User: What surface of the DUF2824 family protein does this 69-residue minibinder cover?

Target: MHLVKLDDLEEINRIILNEHVQKDICDDPTQNEKVQNLGPHEWVGVVENDTTQGLFLLIKHNSIAIEIHTCLLPGLRGSKAIEAGKLILNLIFENHQKVISWIPENNRKAKLFAQMLGFQVEGINRASFLKDGKLLDQFLVGLTKGEYSCQ

Starting binder: QSAKELFAQMEKALEEFADLVLNSGKKLSKEKIFELFVDYFFGEDASPEDRKAAAKAFERFLDKYVGSN

Computed backbone of the complex, before any changes:
Amino acid sequence: MHLVKLDDLEEINRIILNEHVQKDICDDPTQNEKVQNLGPHEWVGVVENDTTQGLFLLIKHNSIAIEIHTCLLPGLRGSKAIEAGKLILNLIFENHQKVISWIPENNRKAKLFAQMLGFQVEGINRASFLKDGKLLDQFLVGLTKGEYSCQ
Amino acid sequence: QSAKELFAQMEKALEEFADLVLNSGKKLSKEKIFELFVDYFFGEDASPEDRKAAAKAFERFLDKYVGSN
């Protein structure tokens, strides 16, 4: 397993538009929407068995803090998800001090994934995610470099 | 019990375990969650044979309940 920079929208959309990814990560309005451009963000692919099987979207907040979004195909669940998570955290913490993410309260898979990587709940974004006609809260989860290094 | 009912009971037990871990609020490594999994399903005095069976079941639990999506 290793990381690669992604700059190919077709490959990004192949992962983002996957049925299993879409079901869990998209709110009702954005379901099945294509990514139209790379934007100012960094896209990092997870390569397993010579194919990109997941990605991370990295959104810079400032010189030391990054927001991360994670999209893994079914082949990268479980222990392989944790392996991928450690790879991206090792990369991020080379040059940054803090990682955050937003997790919809119904996404138990992502919440457990974050807990196993050492993330902590730092707040709640109330009624911020529309899913199945319901407004859900989102957990703000965060991890510092110091916390990660002491695991 | 029917096979359908047995599978439903196992699914419910796995969901209850996932809830226990999620609600703990603790930083839990894979190894730590495995020890909790063994204690929950096999008890504190699980045999080496029980732990081998638990390891297989635990990887299936992780595949179902751990992911970014």

Advisor: It covers a largely helical surface, where the target's nonpolar Ile82, Leu112, Phe113 and Met116 lie near its positively charged Arg108 and Lys109. The binder meets it with helices 2 to 4, a connecting loop and its tail. Every structure and binding outcome here is predicted rather than measured.

User: Rate p.Asp50Glu as a change to binding.

Advisor: Neutral, most likely. The mutation lengthens an acidic side chain in binder helix 4, and neither version keeps in contact with the target. The starting binder remains the parent sequence, the best so far and the basis for the next mutant.

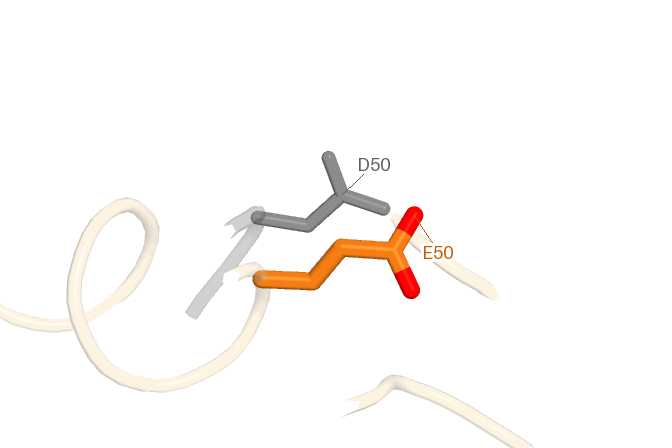
Close-up of p.Asp50Glu, with the old side chain gray and the new one orange; target residues, otherwise blue, are too distant to appear. Each close-up shows one of several predicted models, with close polar atoms joined by dashes; only those that persist from model to model count as bonds in the text.

User: What is the expected outcome of p.Ala3Lys with p.Ser29Asn?

Advisor: Likely improved binding. Binder position 3, in helix 1, stays off the target. In the loop, Ser29 has no lasting contact, whereas the longer Asn29 rests against target Gln151 and hydrogen-bonds to it. Binder Leu28 and Lys30 gain backbone hydrogen bonds to target Gln115 and Met116, while binder Val21 and Lys30 lose bonds to target Gln115 and Ser79. The new amide plausibly helps, though neither mutation is tested alone. Both enter the parent sequence.

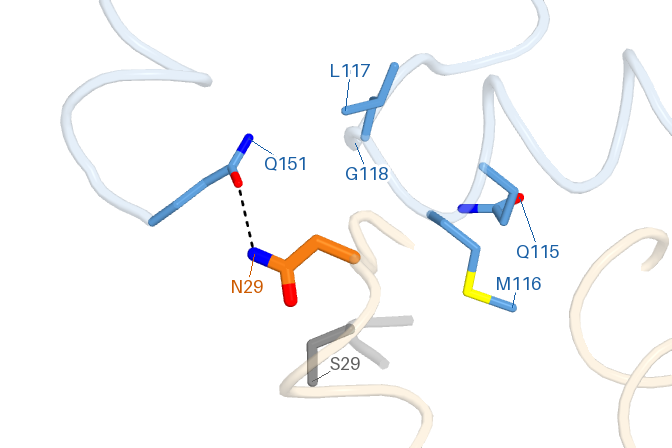
Close-up of p.Ser29Asn with target Gln115, Met116 and Gln151.

User: Does the mutant with p.Lys27Glu and p.Glu59Asp lose affinity?

Advisor: Yes, predicted affinity falls. Binder loop position 27 still lies against target Gln120, but now brings a negative charge near target Glu147. In helix 4, the shorter Asp59 loses Glu59's hydrogen bond to target Ser79. Repulsion, lost reach or both could be responsible, and neither mutation is kept.

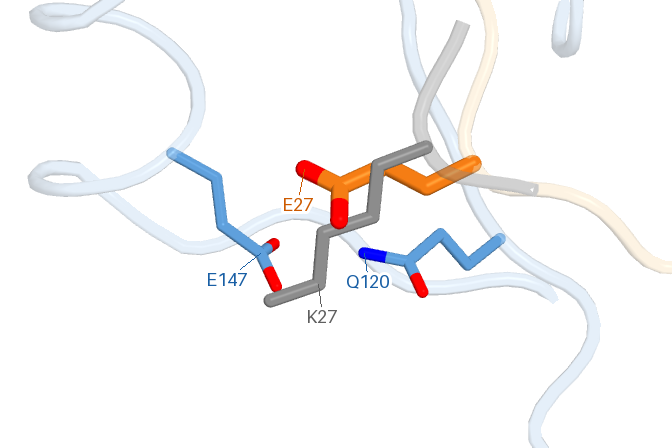
Close-up of p.Lys27Glu with target Gln120 and Glu147.

User: Would p.Leu62Tyr bind better or worse than the parent sequence?

Advisor: Neither; it is predicted to bind about the same. Leu62 in binder helix 4 sits against target Gly78, Ile82 and Met116. With the bulkier tyrosine, the binder sits differently and this position has no stable partner. The contacts do not explain the tie, and Leu62 stays.

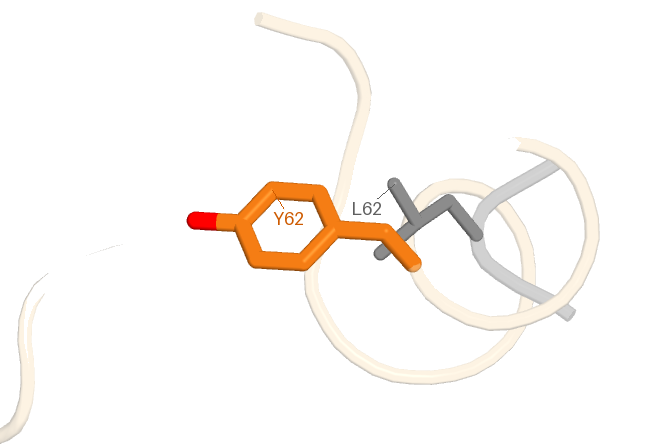
Close-up of p.Leu62Tyr, with the old binder overlaid on the new pose and no target residue nearby.

User: Does p.Leu28Asn with p.Asn29His improve binding?

Advisor: No, predicted binding is far worse. In the parent sequence, these loop residues make a backbone hydrogen bond to target Gln115 and a hydrogen bond to target Gln151. The mutant cannot be placed reliably, so its contacts and the cause are uncertain. Both mutations are dropped.

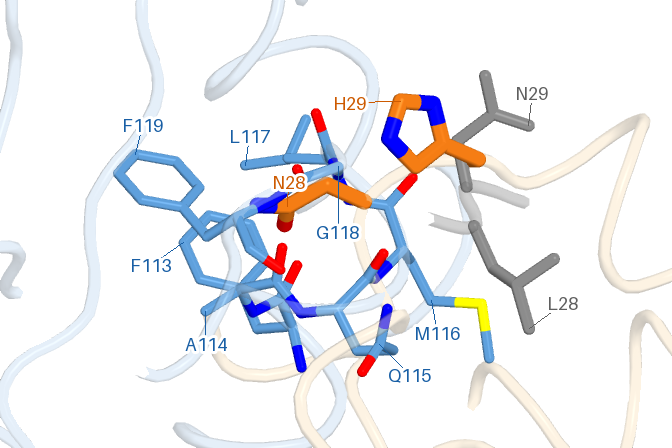
Close-up of p.Leu28Asn and p.Asn29His, overlaid on the earlier pose near target Gln115, Met116 and Gly118.

User: Will p.Tyr65Gln let the binder engage the target more strongly?

Advisor: Yes, much more strongly, by prediction. Tyr65 in binder helix 4 only grazes target Arg108, Lys109 and Leu112, whereas Gln65 hydrogen-bonds to that arginine. Binder Glu15 gains a salt bridge to it too, and binder Lys30 regains its bond to target Ser79, although binder Gly67 loses a backbone bond to target Ala110. A slim, flexible amide may suit this charged edge better than a ring. The mutation joins the parent sequence.

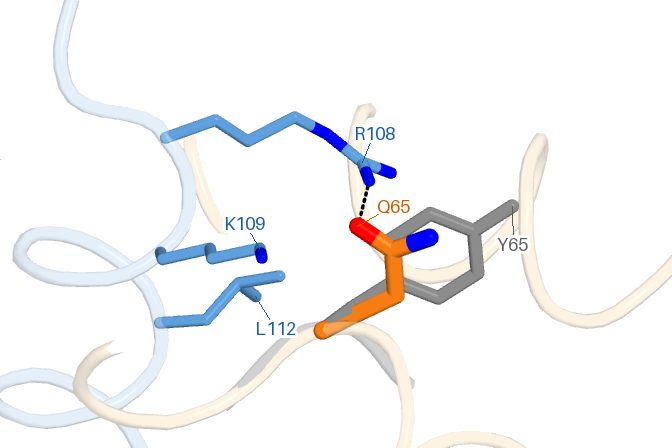
Close-up of p.Tyr65Gln with target Arg108, Lys109 and Leu112.

User: How does p.Phe58Val rate for binding?

Advisor: Harmful, most likely. Phe58 in binder helix 4 leans on target Met116. Valine loses that contact, and the binder shifts position. The ring probably supplies nonpolar reach that a short, branched side chain lacks, and Phe58 stays.

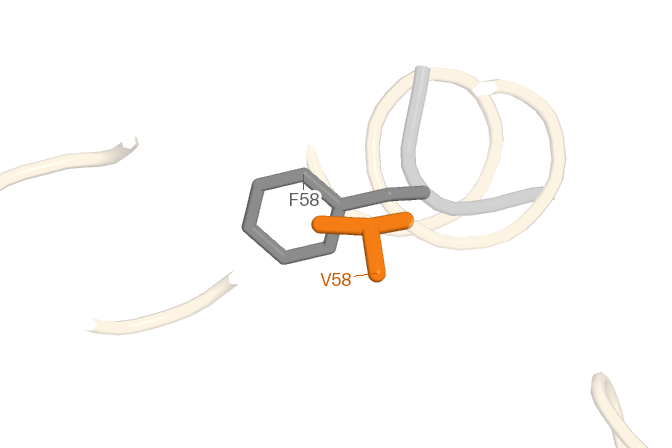
Close-up of p.Phe58Val, with the old binder overlaid on the new pose and no target residue nearby.

User: Report the expected outcome of p.Val66Leu with p.Ser68Ala.

Advisor: Likely impaired binding. In the binder's tail, Leu66 keeps valine's contacts and adds target Lys109. Ala68 lacks serine's hydroxyl and loses the hydrogen bond to the backbone of target Leu72, lying against target His20 and Pro74 instead. Binder Glu15 also loses its salt bridge. These polar losses may outweigh the added packing, and the pair is discarded.

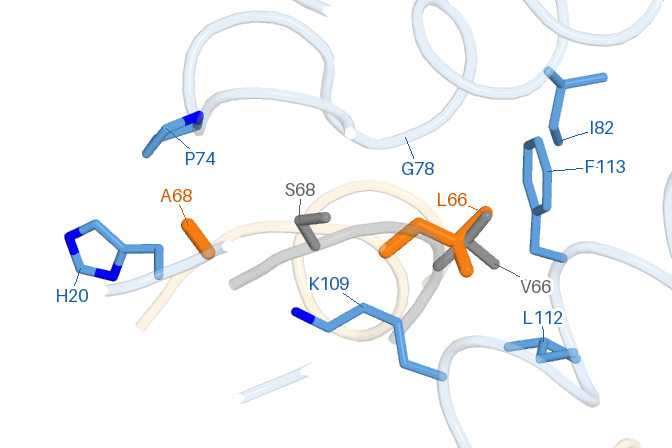
Close-up of p.Val66Leu and p.Ser68Ala with target His20, Pro74, Ile82, Lys109 and Phe113.

User: Does combining p.Leu22Gln and p.Gly67Gln cost affinity?

Advisor: Yes, a large loss is predicted. Leu22 in binder helix 2 nestles against target Lys111, Leu112 and Gln115, while the tail's Gly67 brushes target Lys109 and Phe113. The mutant binds in another pose, with neither glutamine holding a contact. Losing a nonpolar anchor or glycine's flexibility could explain this. The parent sequence stands.

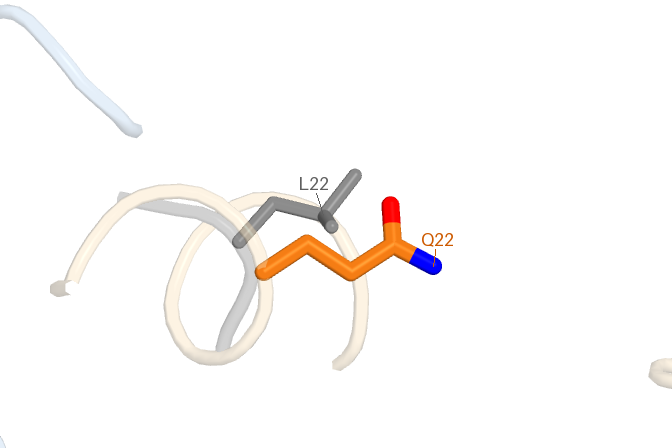
Close-up of p.Leu22Gln, with the old binder overlaid on the new pose and no target residue nearby.

User: Would p.Met10Asp bind better or worse?

Advisor: Better, according to the prediction. Neither residue at this binder loop position has a lasting target contact. Elsewhere, binder Val21 gains packing with target Leu112 and a backbone hydrogen bond to target Gln115, and binder Leu22 trades target Gln115 for Arg108. The effect seems indirect, with no clear cause in the contacts. Asp10 enters the parent sequence.

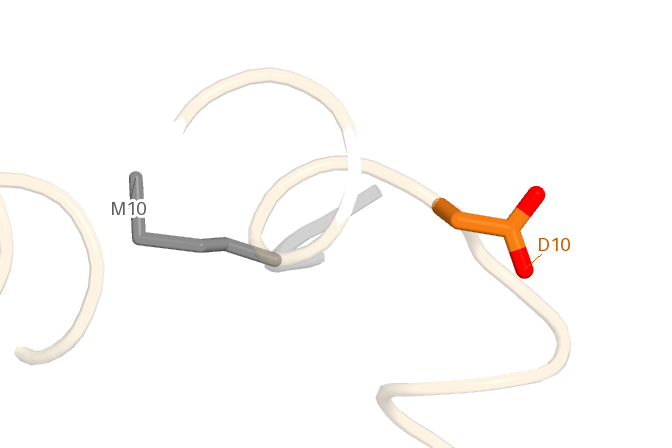
Close-up of p.Met10Asp, with the old binder overlaid on the new pose and no target residue nearby.

User: Does p.Asp19Glu with p.Leu28Phe improve binding?

Advisor: No, it makes predicted binding much worse. Glu19 in binder helix 2 preserves aspartate's salt bridge to target Arg108, and the loop's Phe28, like leucine, only skims target Gln115. However, binder Asn29 loses its hydrogen bond to target Gln151. The ring may disturb the loop, but the contacts hardly explain so large a drop. Neither mutation is kept.

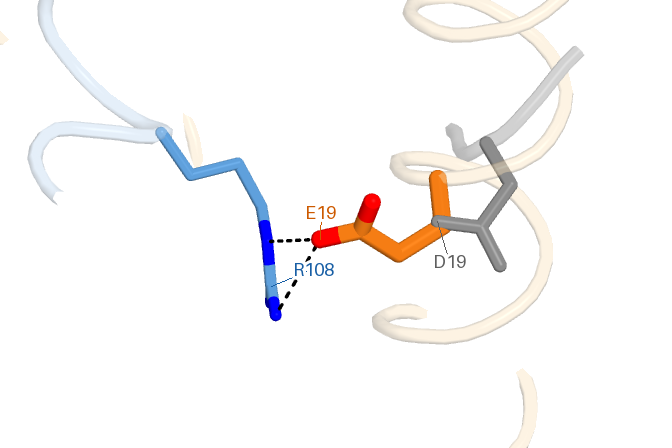
Close-up of p.Asp19Glu with target Arg108.

User: Will p.Val66Thr with p.Asn69Leu make the binder hold more strongly?

Advisor: No, less strongly, as modelled. In the tail, the more polar Thr66 keeps target Met116 but loses valine's contacts with target Gly78, Ile82 and Phe113. Binder position 69 leaves target Ala110 for Ile103, Phe113, Ala114 and Phe119, adding a backbone bond to target Thr70, while binder Ser68 loses its hydrogen bond. The new packing apparently fails to compensate, and the pair is dropped.

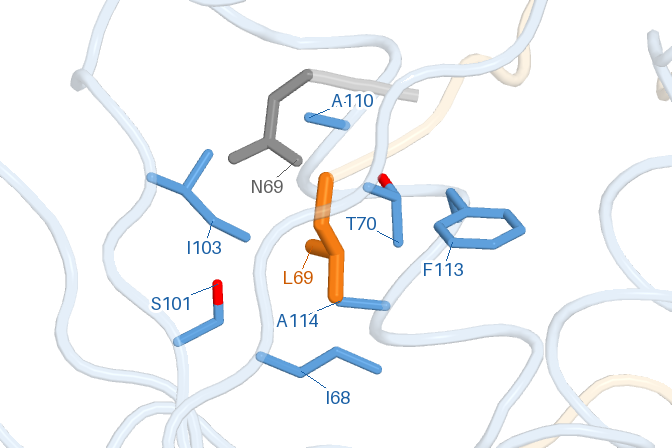
Close-up of p.Asn69Leu with target Thr70, Ile103, Phe113 and Ala114.

User: Rate the effect of p.Leu62Val on binding.

Advisor: Most likely neutral. The smaller valine in helix 4 still touches target Gly78 but no longer reaches Ile82 or Met116. Binder Asp63 gains a hydrogen bond to the backbone of target Ser79, possibly offsetting that. The parent sequence keeps Leu62.

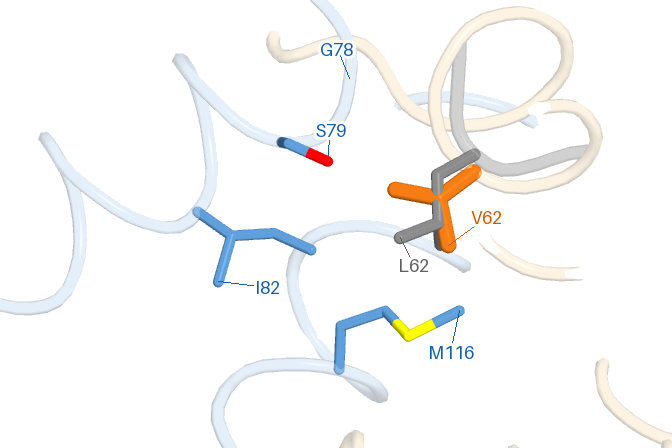
Close-up of p.Leu62Val with target Gly78, Ser79, Ile82 and Met116.

User: What outcome is expected from p.Leu62Phe with p.Gly67Glu?

Advisor: Binding is likely to be severely impaired. Binder Phe62 retains leucine's partners. Glu67 keeps glycine's backbone bond to target Lys109 and gains a salt bridge to target Arg77, but approaches the negative target Asp24. Binder Glu59 also loses its bond to target Ser79. Repulsion or crowding may be to blame, and neither mutation carries forward.

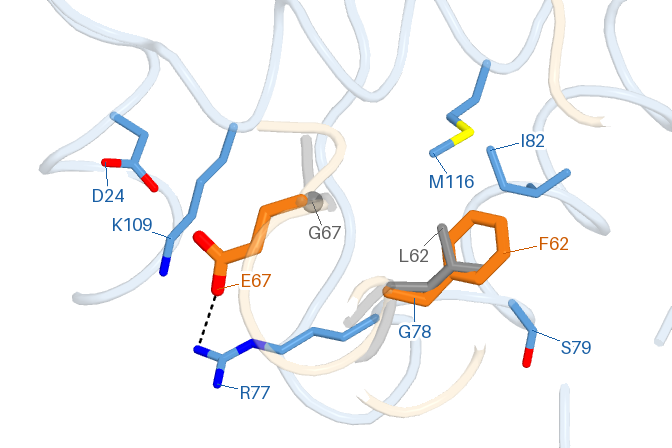
Close-up of p.Leu62Phe and p.Gly67Glu with target Asp24, Arg77, Ile82, Lys109 and Met116.

User: Does the mutant with p.Glu15Arg and p.Leu62Tyr lose affinity?

Advisor: Yes, it is expected to. Reversing the charge in binder helix 2 removes Glu15's salt bridge to target Arg108, Tyr62 loses leucine's packing, and the pose changes. Tyrosine alone is roughly neutral in an earlier parent sequence, which suggests, without proving, that the reversal is the costly part. Both are discarded.

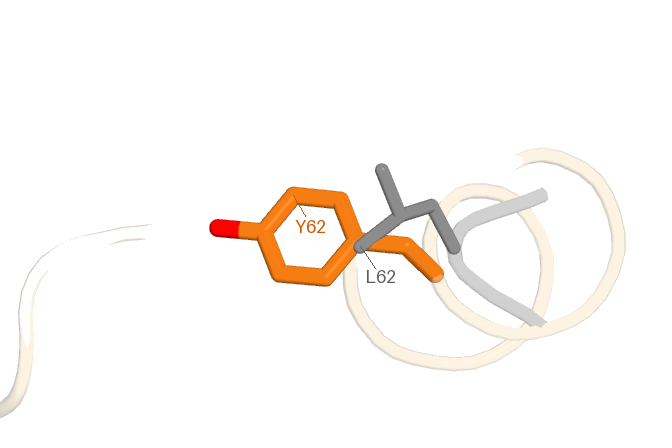
Close-up of p.Leu62Tyr, with the old binder overlaid on this mutant's pose and no target residue nearby.

User: Would p.Ala18Phe bind better or worse?

Advisor: Far worse, by prediction. Ala18 in binder helix 2 scarcely meets target Arg108 and Leu112, while phenylalanine presses against both. Some contacts form elsewhere, but binder Val21 loses target Leu112, and binder Val66 loses target Ile82 and its backbone bond to target Gly78. The ring may wedge these anchors away. Ala18 stays.

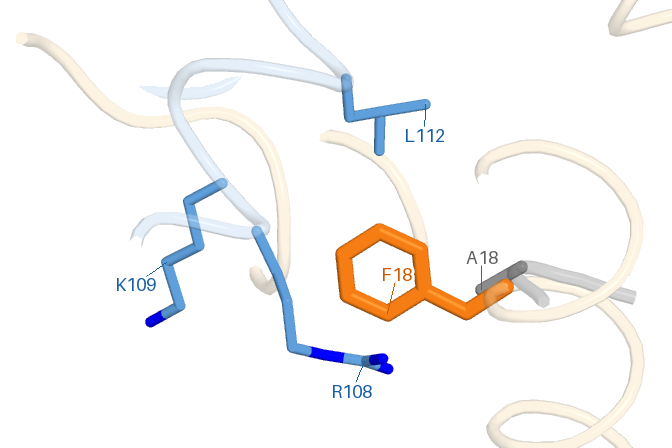
Close-up of p.Ala18Phe with target Arg108, Lys109 and Leu112.

User: Which design is best overall, and what does this target want?

Advisor: The best carries p.Ala3Lys, p.Met10Asp, p.Ser29Asn and p.Tyr65Gln, and is predicted to bind far better than the starting binder.

Final binder: QSKKELFAQDEKALEEFADLVLNSGKKLNKEKIFELFVDYFFGEDASPEDRKAAAKAFERFLDKQVGSN

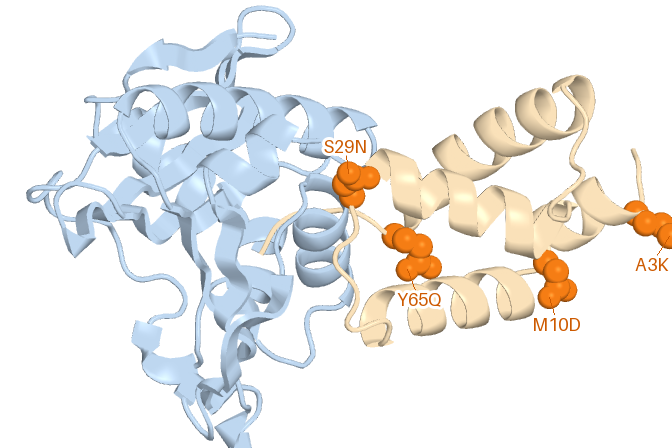
The final complex, with the target pale blue, the binder pale orange and side chains that differ from the start as orange spheres.

The predictions favor nonpolar binder residues, Val21, Leu22, Ile33, Phe58 and Val66, over the target patch of Ile82, Leu112, Phe113 and Met116. Binder Leu62 shares that patch but tolerates valine or tyrosine. Around it, they favor acids at binder positions 15 and 19 facing target Arg108, Asn29 bonding to target Gln151, and Ser68 bonding to the backbone of target Leu72. Binder Gln65 and Asp10 each help, although neither holds a steady target contact in the final complex.

They disfavor a bulky ring at binder position 18 and shrinking Phe58 to valine. Less certainly, since the evidence comes from paired mutations, they argue against placing acids near target Asp24 or Glu147, making binder position 22 or 66 polar, and replacing binder Leu28 or Gly67.